The starting design is a nanobody (VHH) that rests all three of its CDR loops against a metal-binding protein from Methanobrevibacter. All structures and binding effects here are computed predictions, with no experimental measurements behind them.

Target sequence: MDNIDKVWDKLLKITNNLENMEAKIINIGTVETGMWTLLKCKYGCSNYGKSLGCPPYTPTADEMEKVLRCYDVGILLRTKDDMGTINKVVVDLEYFALDIEFFKAFALGAGRCKICERCNLSQCIHPKLHRPSMEACGIDVQTTAKNNGYNQMIGVENGEKFYYDYGLLLID

Starting nanobody: QVQLVESGGGLVQVGGSLRLSCVVSGSSFRLGFIGWYRQAPGKRREMVADISGSGDTNYAGSVKGRFTISRDNAKKTSYLQMNNVKPEDTGVYYCRLNYSDFYWGQGTQVTVSS

Numbering is sequential along each chain and follows no antibody scheme. In CDR1, binder Leu31 nestles among target Trp8, Leu11, Leu12 and Met21, while binder Phe33 lies against target Lys24, Gly149 and Tyr150. CDR2 makes mostly polar contacts with target Glu22, Arg78 and the loop from Gly149 to Gln152. CDR3 meets the target helix carrying Asp5 and Trp8. Each variant is made from, and compared with, the best design so far, called the working design.

## Variant 1: D56S

Problem: What happens when binder Asp56 in CDR2 becomes a small, neutral serine?

Solution: D56S is computed to be strongly unfavorable. Asp56 sits near the like charge of target Glu22, but it forms a salt bridge with target Arg78, leans on Tyr150 and hydrogen-bonds to the backbone of Asn151 and Gln152. The variant has no reliable pose, but losing that network probably outweighs any relief from repulsion.

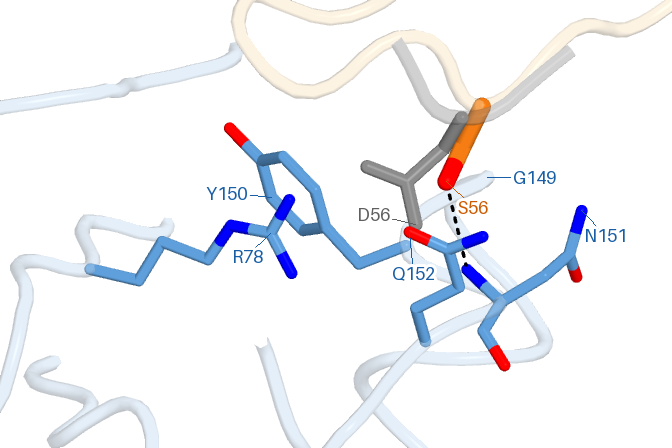
D56S near target Arg78, Asn151 and Gln152, with the old side chain gray, the new one orange and target residues blue. Here and below, any dashes link polar atoms that lie close in one sampled model; the text follows the consensus of the predictions, so the two can differ.

## Variant 2: L31F

Problem: How does phenylalanine fare in place of binder Leu31 in CDR1?

Solution: With L31F, predicted affinity is much lower. Leucine fits among target Trp8, Leu11, Leu12, Met21, Glu22 and Ala23, and its backbone hydrogen-bonds to that of Ala23. The variant cannot be placed with confidence. A larger, rigid ring may not fit this hollow, even though it is hydrophobic.

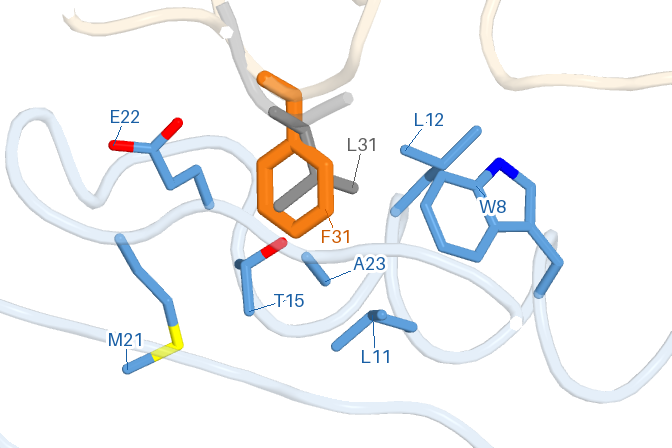
L31F with target Trp8, Leu11, Leu12 and Met21.

## Variant 3: F33P

Problem: What follows from replacing binder Phe33 in CDR1 with proline?

Solution: F33P underperforms badly in silico. The phenyl ring covers target Lys24, Gly149 and Tyr150, and no convincing complex emerges without it. Proline offers less surface, restricts the backbone and lacks an amide hydrogen, any of which could contribute.

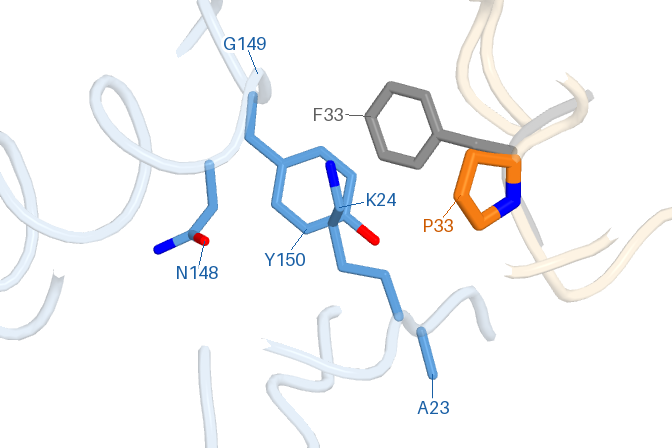
F33P beside target Lys24, Gly149 and Tyr150.

## Variant 4: L31S

Problem: What if binder Leu31 becomes the smaller, polar serine?

Solution: The predicted effect of L31S is strongly negative. Its pose is uncertain, but serine would presumably leave the hydrophobic hollow around target Trp8, Leu11, Leu12 and Met21 unfilled. Together with L31F, this suggests that the site is selective about size and shape.

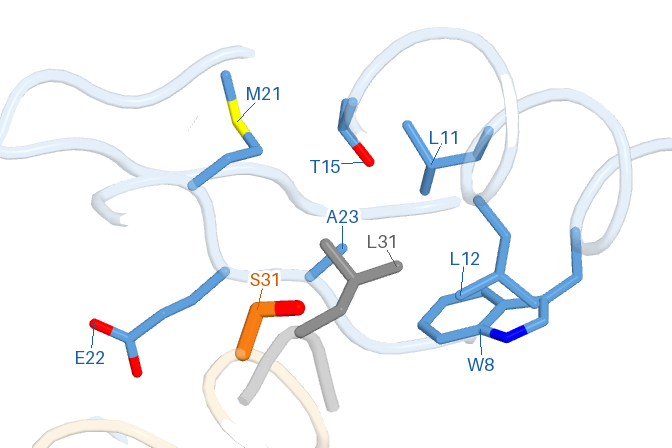
L31S laid onto the working design's pose, near target Trp8, Leu11, Leu12 and Met21.

## Variant 5: F33V

Problem: How does a compact hydrophobic residue, valine, compare with binder Phe33?

Solution: F33V gives far lower predicted affinity. No dependable pose shows where valine would sit, but it is probably too short to span target Lys24, Gly149 and Tyr150. Proline's unusual backbone is therefore unlikely to be the whole explanation for F33P.

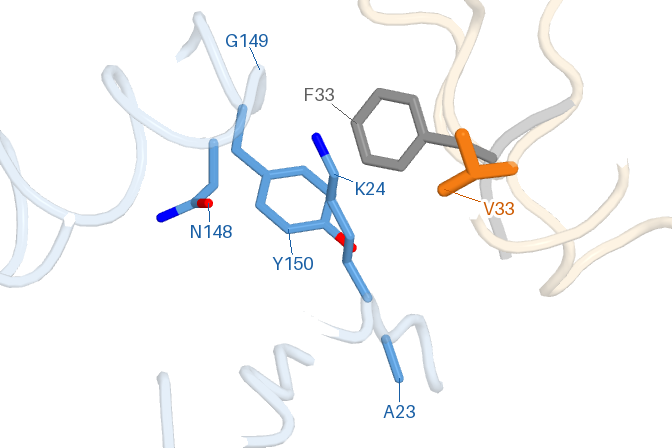
F33V overlaid on the working design's pose, with target Lys24, Gly149 and Tyr150.

## Variant 6: F33Y

Problem: Tyrosine keeps the ring of binder Phe33 and adds a hydroxyl. What is the effect?

Solution: F33Y is computed to be highly unfavorable. The binder's placement becomes unreliable, so an aromatic ring alone does not seem sufficient. Against target Lys24, Gly149 and Tyr150, the hydroxyl may lack room or be buried without a partner.

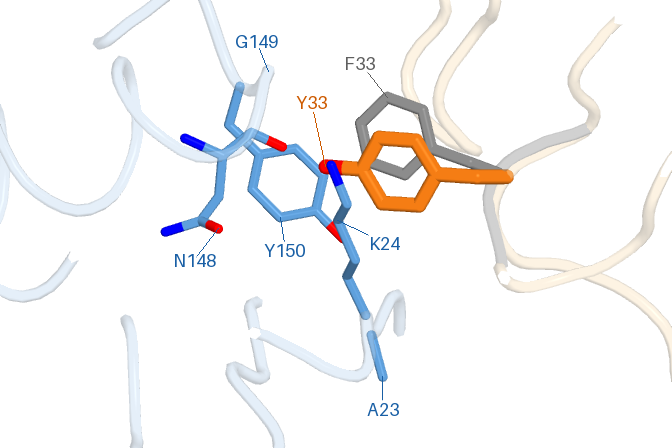
F33Y superimposed on the working design's pose, beside target Lys24, Gly149 and Tyr150.

## Variant 7: F33I

Problem: What does isoleucine, one carbon larger than valine, do in place of binder Phe33?

Solution: In silico, F33I underperforms by a wide margin. It too yields no trustworthy arrangement. Taken together, the replacements suggest that the surface formed by target Lys24, Gly149 and Tyr150 suits a flat ring with a nonpolar tip.

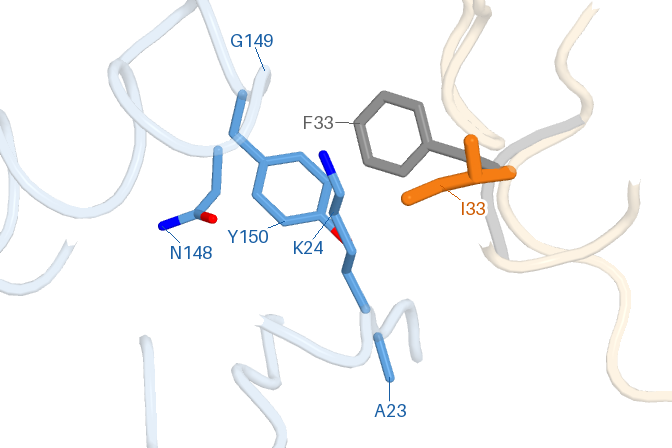
F33I laid onto the working design's pose, near target Lys24, Gly149 and Tyr150.

## Variant 8: D56Y

Problem: How does the design respond to tyrosine in place of binder Asp56?

Solution: D56Y has a large negative predicted effect. The new contacts cannot be assigned, but tyrosine has no charge to pair with target Arg78. Since small and large neutral residues both do poorly, the carboxylate is probably what matters.

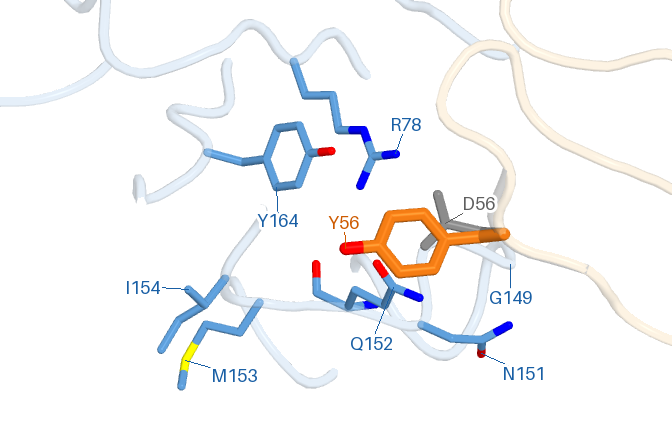
D56Y overlaid on the working design's pose, with target Arg78, Asn151, Gln152 and Tyr164.

## Variant 9: D101R

Problem: What comes of reversing the charge of binder Asp101 in CDR3 with arginine?

Solution: With D101R, predicted affinity is higher. Aspartate makes no consistent contact with the target, whereas arginine forms a salt bridge with target Asp5. A long, positive side chain plausibly suits this acidic stretch, which also holds Asp2 and Asp9. Elsewhere, binder Ser52 gains a hydrogen bond to target Arg78, and binder Asn58 loses its packing against target Gly149. D101R enters the working design.

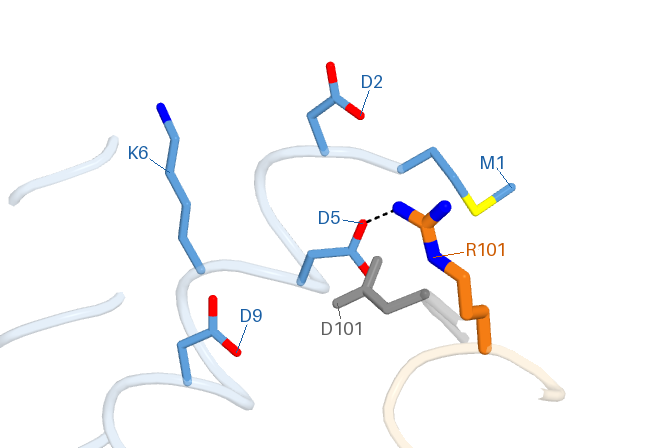
D101R near target Asp2, Asp5, Lys6 and Asp9.

## Variant 10: N58Q

Problem: What happens when binder Asn58 in CDR2 is lengthened to glutamine?

Solution: N58Q is computed to be very unfavorable. Asparagine hydrogen-bonds to target Asn151 and the backbone of Gly149, while the variant finds no well-defined pose. The extra methylene may carry the same amide group out of register with those partners.

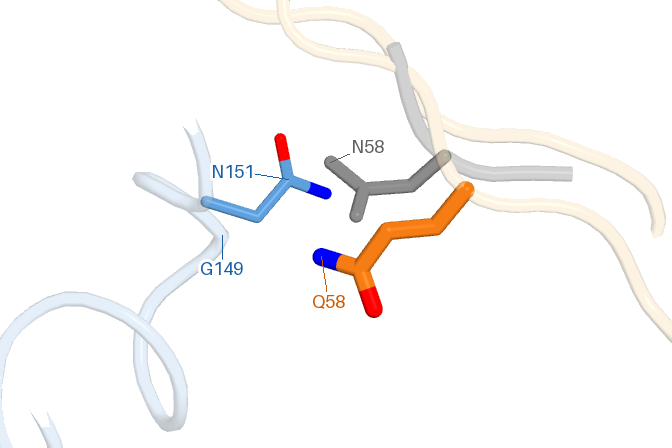
N58Q beside target Gly149 and Asn151.

## Variant 11: Y99A

Problem: What is the effect of trimming binder Tyr99 in CDR3 to alanine?

Solution: Y99A outperforms the working design in silico. Tyrosine lies against target Trp8 and Leu12, and alanine keeps only the Trp8 contact. CDR1 also adjusts: binder Ser28 gains a hydrogen bond to target Trp8, and binder Arg30 trades its bond to the backbone of target Glu19 for bonds to those of Leu12 and Thr15. Binder Leu31 gives up packing against target Glu22 and Ala23. Removing the ring may let CDR1 settle along the helix. The working design now carries Y99A/D101R.

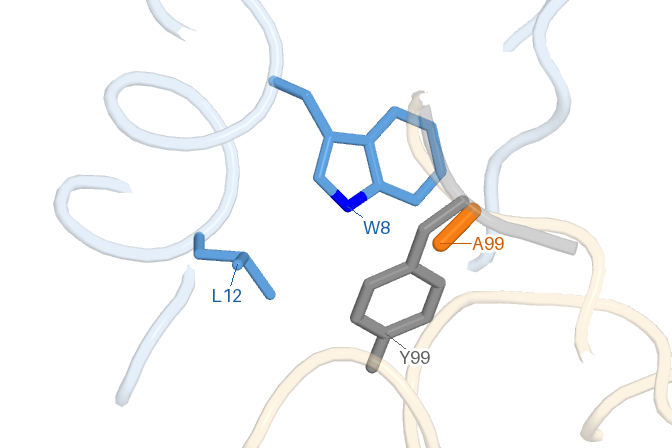
Y99A with target Trp8 and Leu12.

## Variant 12: R30Y

Problem: How does tyrosine compare with binder Arg30 in CDR1?

Solution: The predicted effect of R30Y is negative. Arginine hydrogen-bonds to the backbone of target Leu12 and Thr15 and to the Thr15 side chain, and rests on Asn16. Tyrosine instead lies against target Glu19. Binder Ser28 also loses its bond to target Trp8, and binder Asn98 its contact with target Lys24. Arginine's several hydrogen-bond donors seem better matched to the carbonyls at this helix end.

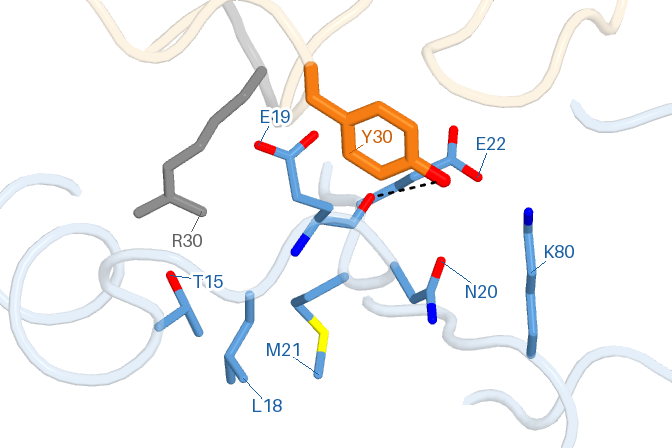
R30Y near target Thr15, Leu18, Glu19 and Glu22.

## Variant 13: A99I

Problem: What if binder Ala99 becomes the larger, hydrophobic isoleucine?

Solution: Predicted affinity is far lower with A99I. Both residues touch target Trp8, and binder Leu31 regains contact with target Glu22. However, binder Ser28 loses its hydrogen bond to target Trp8, and binder Arg30 loses those to the target's Leu12 backbone and Thr15 side chain. Bulk in CDR3 appears to disturb CDR1.

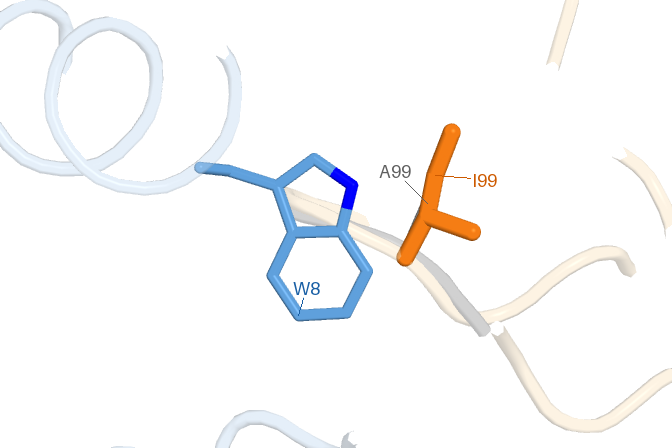
A99I beside target Trp8.

## Variant 14: N58H

Problem: What does histidine do in place of binder Asn58?

Solution: N58H is computed to be roughly neutral. Histidine keeps the hydrogen bonds to target Asn151 and the Gly149 backbone, and adds packing against both. Possibly offsetting this, binder Thr57 loses its backbone bond to target Asn151, and binder Asn98 its contact with target Lys24. Unlike glutamine, histidine has a polar atom as near the backbone as asparagine does, which may explain the tolerance. The working design keeps Asn58.

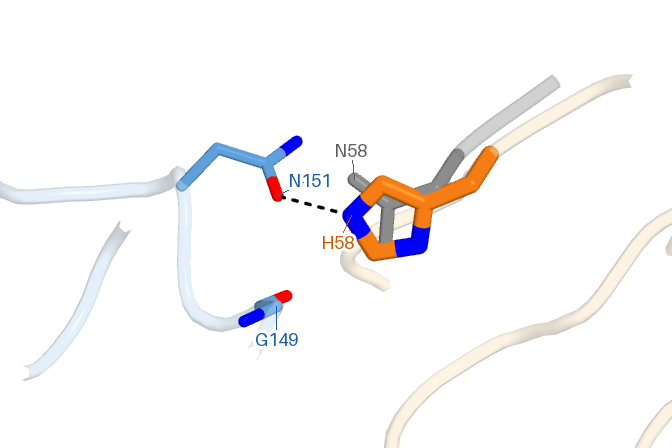
N58H with target Gly149 and Asn151.

## Variant 15: A99V

Problem: How does valine, between alanine and isoleucine in size, fare at binder position 99?

Solution: A99V underperforms severely in silico. Valine still meets target Trp8, and binder Ser28 gains contact with target Leu12. Yet binder Arg30 loses its bonds to the target's Leu12 backbone and Thr15 side chain, along with its packing against Asn16. Even a small branched residue seems too bulky.

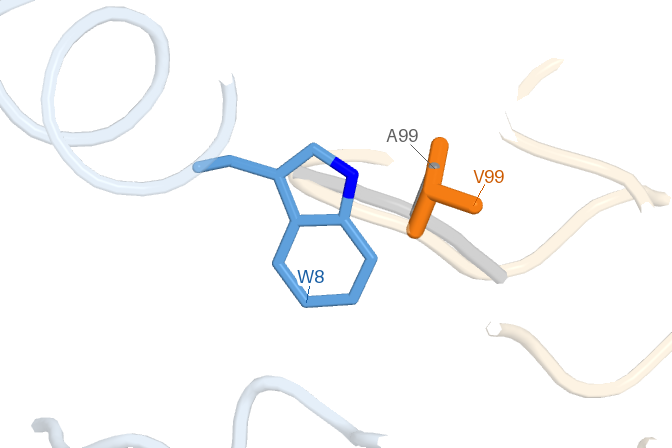
A99V next to target Trp8.

## Variant 16: R30T

Problem: What follows when binder Arg30 becomes a short, polar threonine?

Solution: R30T lowers predicted affinity. Threonine only grazes target Glu19 and Glu22, and is apparently too short to replace arginine's bonds to target Leu12 and Thr15. Binder Leu31 recovers packing against target Glu22 and Ala23, but the links from binder Ser28 to target Trp8 and from binder Asn98 to target Lys24 disappear.

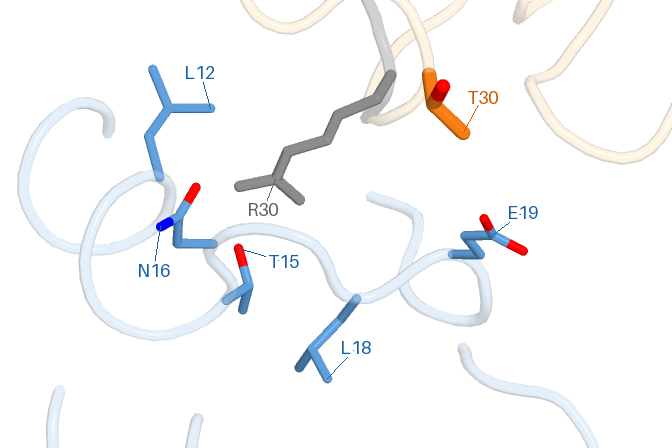
R30T near target Leu12, Thr15, Asn16 and Glu19.

## Variant 17: A99K

Problem: What is the effect of a flexible, positive lysine in place of binder Ala99?

Solution: A99K is computed to be strongly unfavorable. Lysine keeps the contact with target Trp8 and adds a salt bridge to Asp9, while binder Leu31 regains packing against target Glu22 and Ala23. But binder Ser28 loses its bond to target Trp8, and binder Arg30 its bonds to the backbone of target Leu12 and Thr15. The new charge pair apparently cannot make up for the disruption of CDR1.

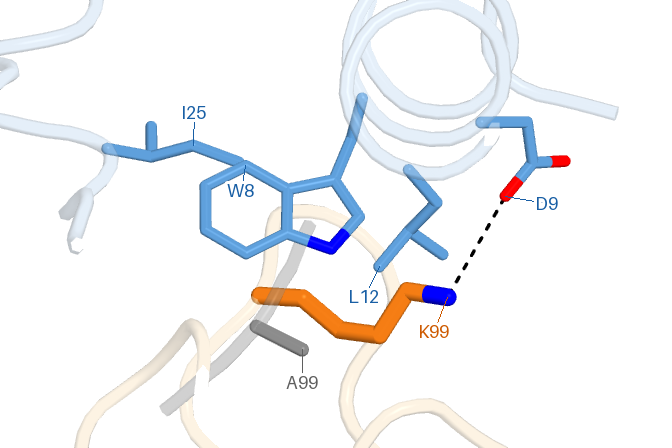
A99K with target Trp8, Asp9 and Leu12.

## What the predictions favor

The best design overall is Y99A/D101R, with a confidently modelled interface and much higher predicted affinity than the start.

Final nanobody: QVQLVESGGGLVQVGGSLRLSCVVSGSSFRLGFIGWYRQAPGKRREMVADISGSGDTNYAGSVKGRFTISRDNAKKTSYLQMNNVKPEDTGVYYCRLNASRFYWGQGTQVTVSS

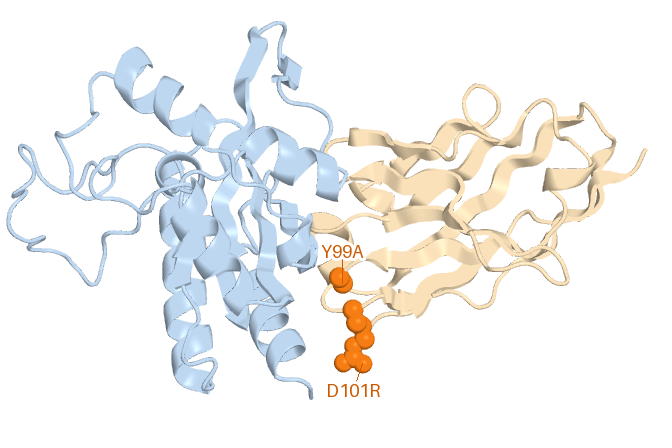
The final complex, with the target pale blue, the binder pale orange and the side chains changed by Y99A/D101R as orange spheres.

The predictions favor an interface carried by binder Leu31, Phe33 and Asp56: a leucine in the hollow beside target Trp8, a plain phenyl ring against target Lys24 and Tyr150, and a carboxylate facing target Arg78. Every replacement tried at these positions is computed to be strongly unfavorable. Binder position 58 appears to need a precisely placed hydrogen-bonding group for target Gly149 and Asn151, which asparagine or histidine supplies.

Along the target helix, the predictions favor arginine at binder position 101 to pair with target Asp5, arginine at binder position 30 to bond with the helix end, and a small alanine at binder position 99. They argue against glutamine at 58, tyrosine or threonine at 30, and bulk at 99, where even an added salt bridge comes with lost CDR1 hydrogen bonds and much lower predicted affinity.